This lesson follows a nanobody binder and its target, the iron-sulfur cluster assembly protein from Candidatus Bathyarchaeota archaeon (the chain shown may be one domain of it).

Target sequence: MPVDESKLSEEERIVYNALKDIRDPELGFSIVEAGFIDEVKVEDGRARIIYHLSAPFCPPIFALQIGLDIKHKLHSLPFIRESEVILVDHWQSEEINKAIRDYKP

Starting nanobody sequence: DVQLVESGGGLVQPGGSLRLSCAASESIAGLGVMAWYRQGPGEQRELVAVILSGGTTVYADSVKGRFTISRDNAKNMVYLLMSNLRPEDTAVYYCNRYHGEPWGQGTQVTVSS

The two are predicted to dock like this:
Amino acid sequence: MPVDESKLSEEERIVYNALKDIRDPELGFSIVEAGFIDEVKVEDGRARIIYHLSAPFCPPIFALQIGLDIKHKLHSLPFIRESEVILVDHWQSEEINKAIRDYKP
Amino acid sequence: DVQLVESGGGLVQPGGSLRLSCAASESIAGLGVMAWYRQGPGEQRELVAVILSGGTTVYADSVKGRFTISRDNAKNMVYLLMSNLRPEDTAVYYCNRYHGEPWGQGTQVTVSS
């Protein structure tokens, strides 16, 4: 289900809008406008983003780039101290999520 | 700013091998994600391989199984071992941290018979 913008808090809306600038590295569309974001939660400076891609077999390097770009964008926001960015529904999600967790923006 | 100097490129025949090196002006142990990119003639720079501080690696499909990224934190070096090279691998190769600036001059790899 796409994120329901009417239910986002003020900080969650700021995060969601910031993610709109992130482009799919293969096809160039906004990942938000394409519906790839499944969850945006922000509490006490901690952000949680869940995302997916158009297919479970999308090239892993592109799936990783999107996750790293999300994490980088989150930490550009002054009210974010910690983040959790989770890829779902990808055949290499375990390895990609390990890499995202290791990334220190 | 972190300064990066790429080296090890050259002219090689299809099926050949090269090892690229990247020397960083600062300790790479603290830089996190390091990457190799390449830019072919008239093309945009593209991500080729990624290595995290913990050693996890991810590759573009076009090079997986042929290229190996590695890092030596003690020597402050990142490497790209390229094998079974193809003409489409012809490009200027750059290393950087993910979302890093500035870029080095790169090192040219030309695969031609």

Every structure here, and every gain or loss in binding, is a computed prediction and not a laboratory measurement. Residues are counted sequentially along each chain shown, not by an antibody numbering scheme. "The parent" is the best design so far, the one each edit is made on.

Tighter or looser binding after H99S?

Prediction: looser, by a wide margin, so the parent stays as it is. Binder residue 99 sits in CDR3. In the parent, H99 hydrogen-bonds to the target's D69 and lies against the target's H72. With serine there, the model can't place the residue with any confidence, so its new contacts can't be read. A likely reason is size: serine is too small to cover H72 as the histidine ring does.

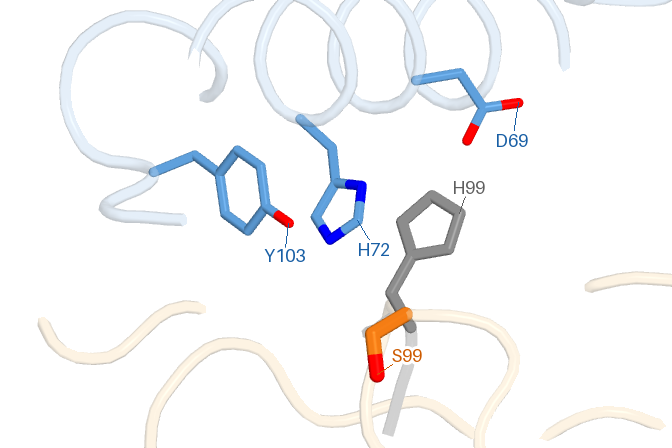
Close-up of H99S, with the old side chain in gray, the new one in orange and the target's D69, H72 and Y103 in blue. Dashes in these pictures mark polar contacts in a single prediction; a bond that most other predictions lack is treated as absent in the text.

Is G54D expected to be affinity-enhancing or affinity-reducing?

Prediction: expected to be enhancing, and the edit is carried forward into a new parent. Binder residue 54 is in CDR2. As glycine it has no side chain to offer and makes no lasting contact with the target. As aspartate it forms a salt bridge with the target's K98. Elsewhere, the backbone of the binder's Y98 picks up a hydrogen bond to the target's Y103. The plain inference is opposite charge: a negative side chain now meets a lysine that had no partner at this position.

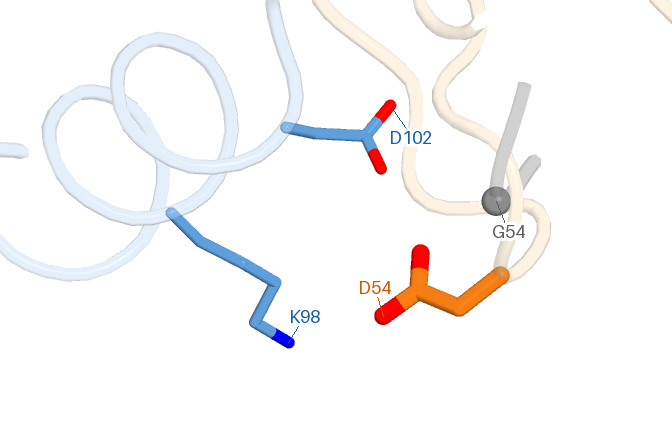
Close-up of G54D, with the target's K98 and D102.

Hey, V33I, T56R and R97N together: good idea or bad idea for binding?

Prediction: bad idea; binding drops a long way, and the parent stays. The three edits fall in CDR1, CDR2 and CDR3 of the binder. Before them, V33 rests against the target's D102 and Y103, T56 just grazes K98, and R97 just grazes K104. Afterwards none of the three new residues is placed confidently. One possible contributor is T56R, which brings a positive charge towards the target's K98, also positive. But the edits arrive together, so the blame can't be pinned on any one of them.

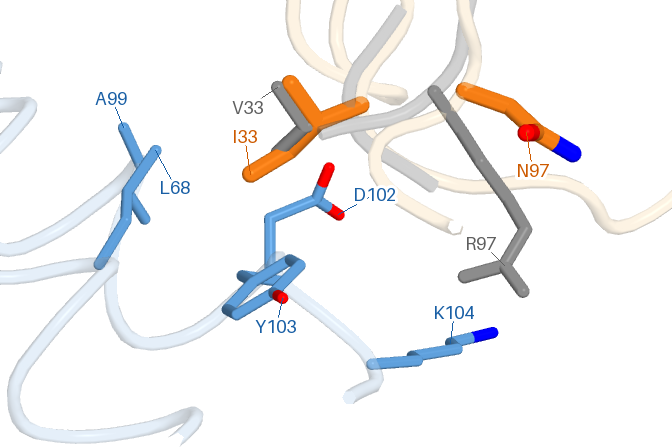
Close-up of V33I and R97N, with the variant laid onto the earlier design's pose and the target's L68, A99, D102, Y103 and K104 drawn.

Tighter or looser binding after G32L?

Prediction: looser, and by a lot; the parent is kept. Binder residue 32 is in CDR1, where glycine makes only a slight contact with the target's D102. Leucine does settle against D102, but its neighbors pay for it. The binder's V33 and L52 both lose their contact with D102, and so does the backbone hydrogen bond from S53. The binder's D61 gains a contact with the target's P59, which doesn't make up the difference. Probably the bulk of leucine crowds out better partners for D102, and a greasy side chain is a poor match for a charged one.

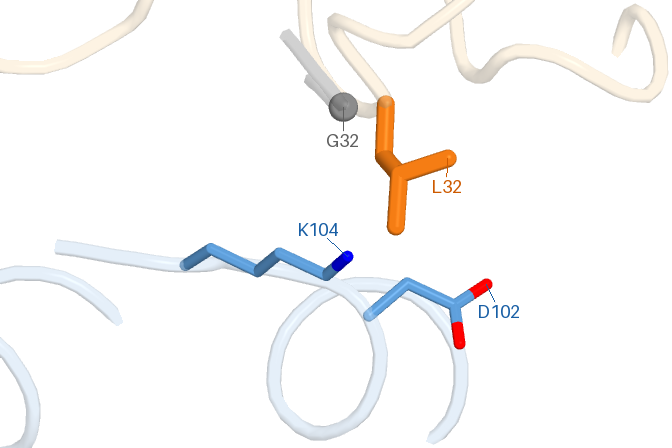
Close-up of G32L, with the target's D102 and K104.

Is L52M expected to be affinity-enhancing or affinity-reducing?

Prediction: expected to be neither. The two designs come out about level, so the parent stays. Binder residue 52 is in CDR2, and in the parent L52 lies against the target's K98, A99 and D102. Methionine keeps A99 and D102 but lets go of K98. The two side chains are both uncharged, greasy and similar in size, which probably explains why so little changes.

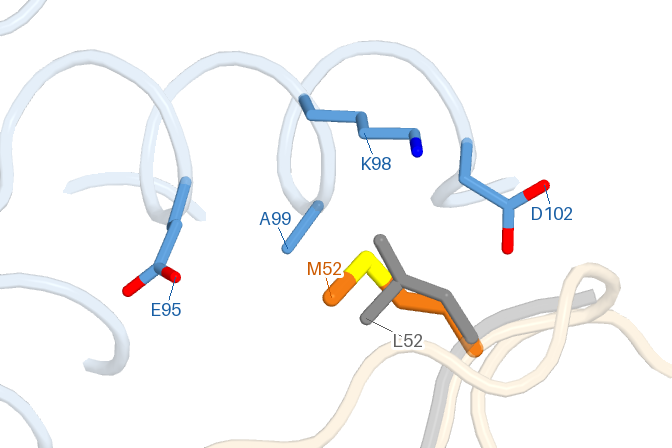
Close-up of L52M, with the target's E95, K98, A99 and D102.

Hey, L52F: good idea or bad idea for binding?

Prediction: bad idea; binding drops, and the parent stays. This is the same CDR2 position, now with an aromatic ring. F52 still touches the target's A99 and reaches L64, but it gives up both K98 and D102. The binder's V33 also loses D102, while its D61 gains P59. Phenylalanine is as greasy as leucine, so the likelier problem is shape: a broad, flat ring doesn't fit where a slimmer side chain does.

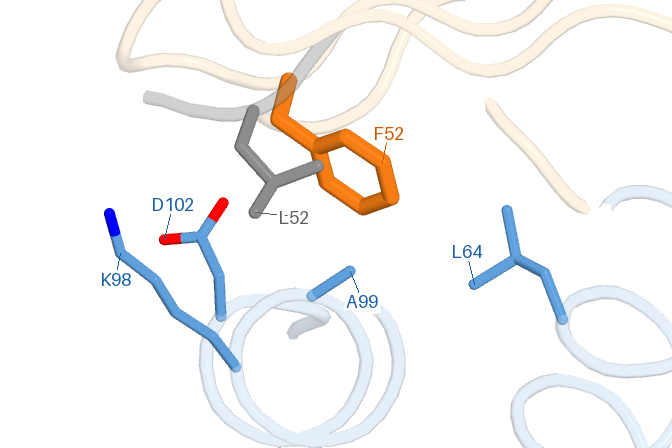
Close-up of L52F, with the target's L64, K98, A99 and D102.

Tighter or looser binding after L52R?

Prediction: looser, by a large margin, and the parent is unchanged. L52 touches the target's K98, A99 and D102 in the parent. Arginine at this spot isn't placed with confidence, so there are no new contacts to trust. D102 might look like an inviting partner for a positive charge, but K98 is just as near and would repel it. That repulsion is a reasonable guess at the cause, though not one the model can confirm.

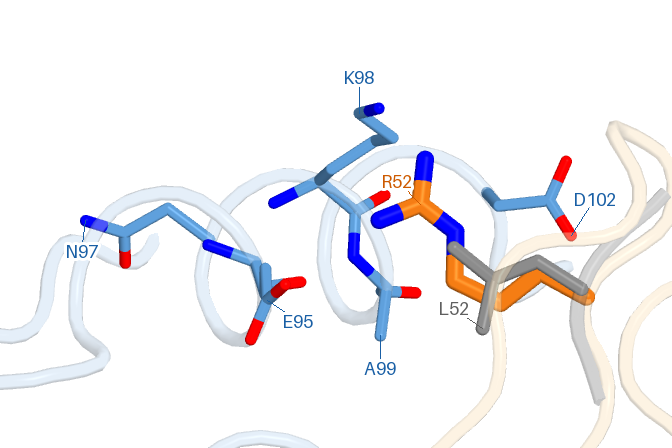
Close-up of L52R, with the variant laid onto the earlier design's pose and the target's E95, N97, K98, A99 and D102 drawn.

Is Y98R expected to be affinity-enhancing or affinity-reducing?

Prediction: expected to be strongly reducing; the edit is dropped. The binder's Y98, in CDR3, is among the busiest residues in the parent. Its side chain hydrogen-bonds to D69 and to the backbone of Q65, and it lies against Q65, L68, D69 and Y103, all on the target. Its own backbone hydrogen-bonds to Y103. Arginine gets no confident placement. It could in principle pair with D69, but it has no aromatic ring to cover L68 and Y103, and that loss is the likely cost.

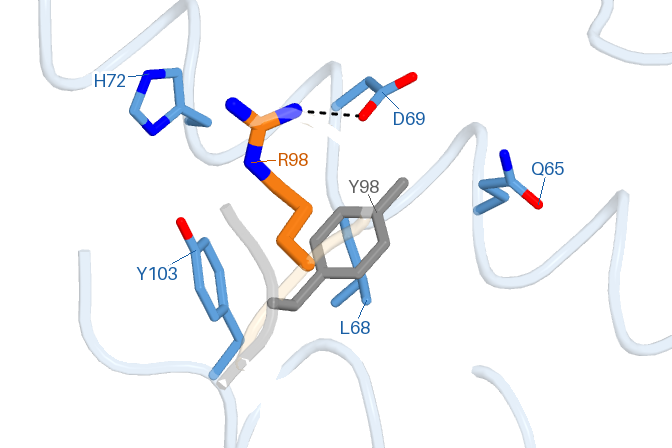
Close-up of Y98R, with the target's Q65, L68, D69, H72 and Y103.

Hey, G30Y: good idea or bad idea for binding?

Prediction: bad idea; binding drops, and the parent stays. Binder residue 30 is in CDR1, where glycine only skims the target's K104. Tyrosine might seem to offer more surface, yet it finds no lasting contact with the target at all. The one gain is elsewhere, where the binder's A60 comes up against I61. A big side chain with nothing to rest on adds no contact, but the contacts alone don't show why binding should get worse.

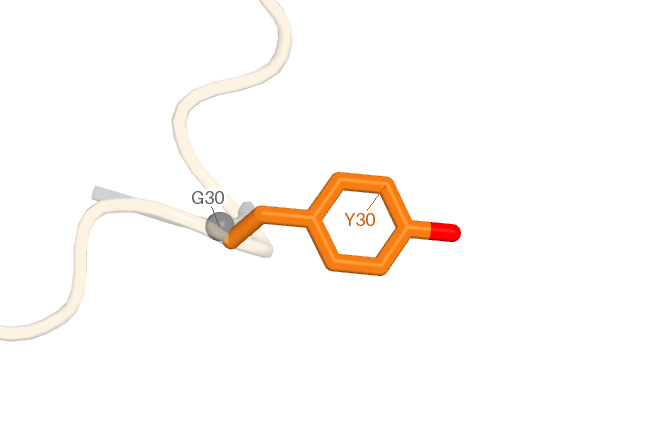
Close-up of G30Y, where no target residue is close enough to be drawn.

Tighter or looser binding after G32T, T56I and Y98R together?

Prediction: looser, by a wide margin, so none of the three is kept. In the parent, the binder's G32 and T56 make only light contact, with the target's D102 and K98 respectively, while Y98 holds the dense set of contacts described above. None of the new residues is placed confidently. Y98R alone already gives a large predicted loss, so it could account for this result by itself. What G32T and T56I do can't be told from this step.

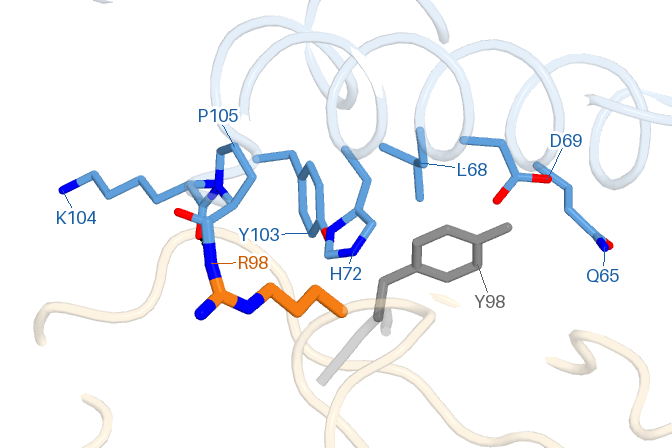
Close-up of Y98R from this combination, with the target's Q65, L68, D69, H72, Y103, K104 and P105.

Is R97Y expected to be affinity-enhancing or affinity-reducing?

Prediction: expected to be reducing, and the parent stays. The binder's R97, in CDR3, only brushes the target's K104. Tyrosine loses even that and makes no steady contact of its own. So slight a touch, between two positive side chains, is unlikely to be worth much, so the contacts leave this drop largely unexplained.

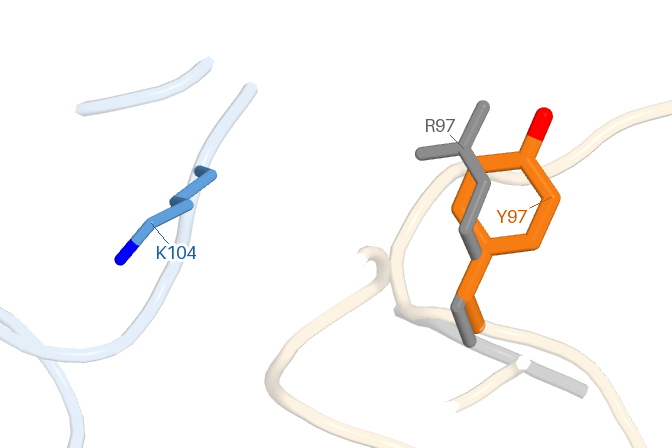
Close-up of R97Y, with the target's K104.

Hey, H99M: good idea or bad idea for binding?

Prediction: neither, really. Binding holds about steady, and the parent stays. Back in CDR3, methionine gives up the hydrogen bond that H99 makes to the target's D69 but still lies against H72. Compare serine, which does far worse at this position. The inference is that a side chain long enough to cover H72 matters here, and that the hydrogen bond to D69 can be spared.

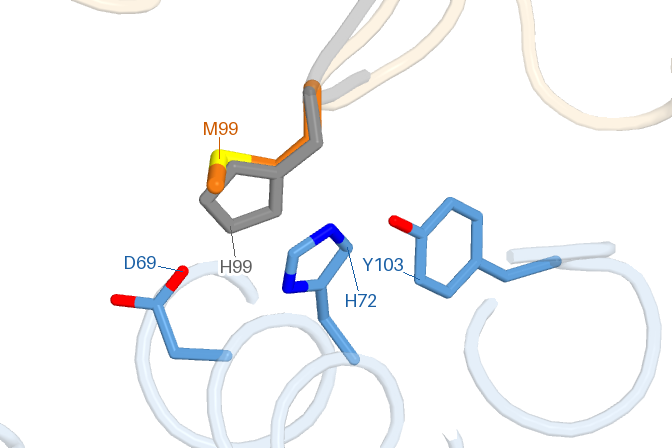
Close-up of H99M, with the target's D69, H72 and Y103.

Tighter or looser binding after D54S?

Prediction: looser, so the aspartate stays. In the parent, the binder's D54 holds a salt bridge with the target's K98. Serine only grazes K98 and D102, and the backbone hydrogen bond from the binder's Y98 to Y103 disappears too. Serine is polar but carries no charge, which probably leaves K98 without a strong partner.

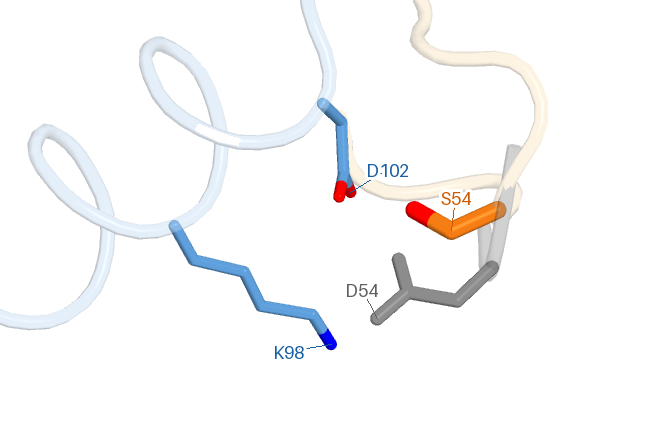
Close-up of D54S, with the target's K98 and D102.

Is D54Q expected to be affinity-enhancing or affinity-reducing?

Prediction: expected to be reducing; the parent is kept. Glutamine is longer than serine, yet it ends up much the same, lightly touching the target's K98 and D102 with no salt bridge. Reach doesn't rescue it. Together with D54S, this suggests that the negative charge is what counts opposite K98, not polarity alone.

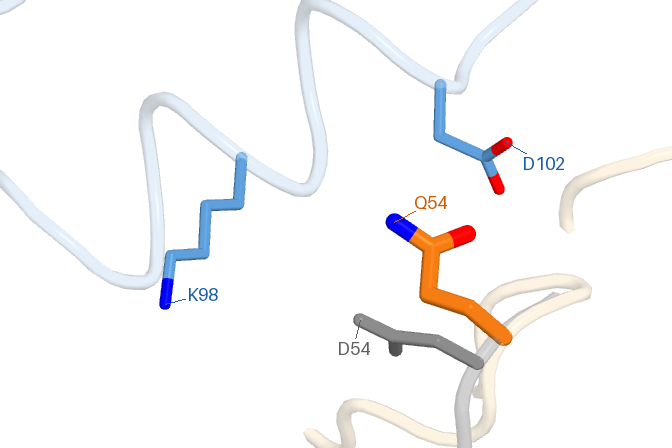
Close-up of D54Q, with the target's K98 and D102.

Hey, S53F: good idea or bad idea for binding?

Prediction: bad idea; binding drops sharply, and the parent stays. The binder's S53, in CDR2, bonds to the target's D102 twice over, with a hydrogen bond from its backbone and another from its side chain. Phenylalanine loses both and keeps no steady contact. Around it, the binder's V33 comes away from D102 and Y98 from D69, while D54 ends up close to D102, negative beside negative. The likely root is polarity: phenylalanine's side chain can't hydrogen-bond to D102 as serine's does.

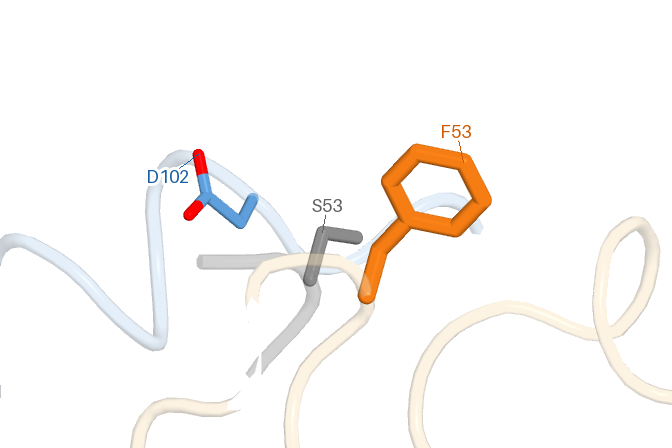
Close-up of S53F, with the target's D102.

Tighter or looser binding after G30S, G32D and Y59S together?

Prediction: looser, and the parent stays. The first two edits are in the binder's CDR1 and the third is in CDR2. S30 loses the faint contact that G30 had with the target's K104. D32 now grazes K104 in place of D102, and S59 still only grazes I61, as Y59 did. The larger changes are nearby: the binder's V33 loses D102, L52 loses K98 and D102, and D54 sits close to D102, where like charges repel. That repulsion may be part of the cost, but the three edits can't be separated.

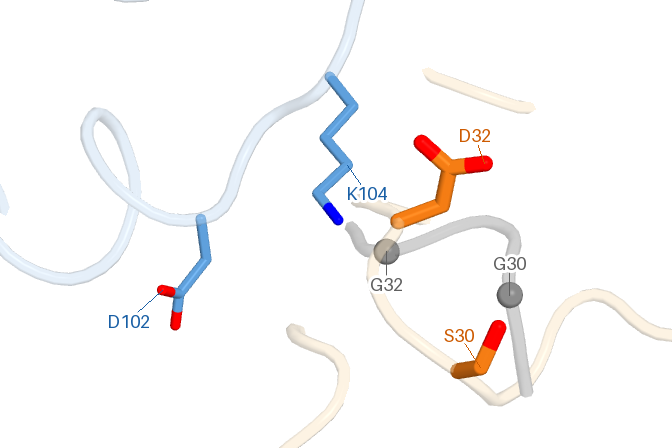
Close-up of G32D and G30S, with the target's D102 and K104.

Is V33L expected to be affinity-enhancing or affinity-reducing?

Prediction: expected to be enhancing, and L33 joins the new parent. In CDR1, the binder's V33 touches the target's D102 and Y103. Leucine keeps Y103 and adds L68, and the backbone at this position now hydrogen-bonds to D102. Leucine is slightly larger and just as greasy, so it probably covers more of the greasy surface around L68.

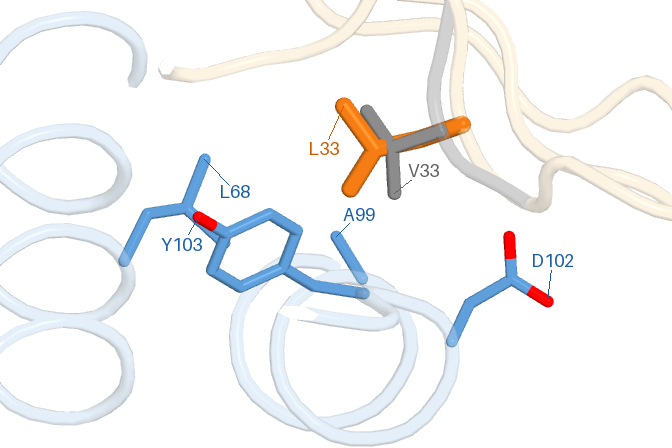
Close-up of V33L, with the target's L68, A99, D102 and Y103.

Hey, L52I, H99R and G100A together: good idea or bad idea for binding?

Prediction: good idea, affinity rises, and all three are carried forward. In CDR2, I52 keeps the same target contacts as L52: K98, A99 and D102. In CDR3, R99 replaces the hydrogen bond to D69 with a salt bridge and still lies against H72. Residue 100 touches nothing on the target before or after. There are losses too: the binder's Y98 lets go of Q65, and T56 swaps a hydrogen bond to K98 for a contact with E95. The new salt bridge is the clearest gain, with arginine's positive charge meeting D69's negative one, but no single edit can claim the credit.

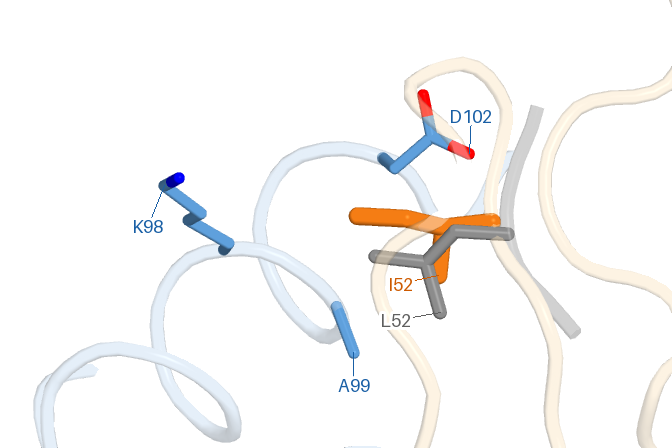
Close-up of L52I, with the target's K98, A99 and D102.

That last parent is the best design overall, and it is predicted to bind far better than the starting one. It carries V33L, L52I, G54D, H99R and G100A.

Final nanobody sequence: DVQLVESGGGLVQPGGSLRLSCAASESIAGLGLMAWYRQGPGEQRELVAVIISDGTTVYADSVKGRFTISRDNAKNMVYLLMSNLRPEDTAVYYCNRYRAEPWGQGTQVTVSS

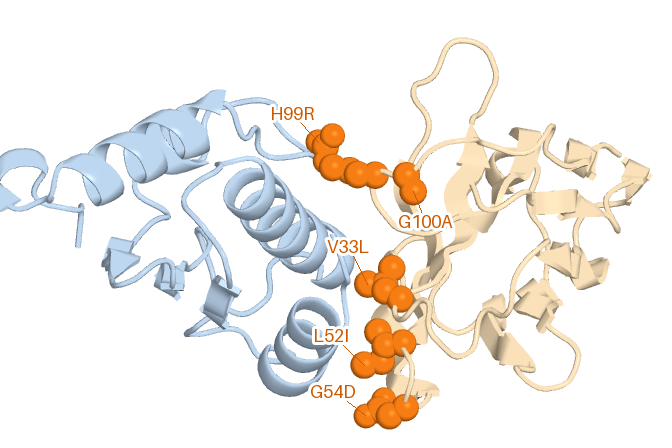
The whole final complex, with the target in pale blue, the binder in pale orange and the side chains that differ from the start as orange spheres.

So what does this target want from a binder? The predictions favor a mix of greasy cover and well-placed charge. On the binder, L47, V50 and V58 lie over the target's P60, I61, L64 and Q65; they were never varied, so their importance is assumed, not tested. Position 33 favors leucine, against L68, A99 and Y103. Position 52 favors a slim, uncharged, greasy side chain: leucine and methionine come out about level, isoleucine appears only in a winning combination, phenylalanine is worse and arginine far worse.

Polar partners need more precision. Position 53 favors serine, bonded to D102. Position 54 favors aspartate, facing K98, since glycine, serine and glutamine all do worse. Position 98 favors tyrosine, for its ring and its hydrogen bond to D69. Position 99 favors a side chain that covers H72; arginine can add a salt bridge to D69, though its own share of the gain is unproven.

What should be avoided? Bulk at position 32, where leucine is costly, and at position 30, where tyrosine gains nothing. A positive charge at position 52, near K98, also looks unwise, as does a negative one crowding D102. Replacing R97 with tyrosine is predicted to hurt, for reasons the contacts don't reveal.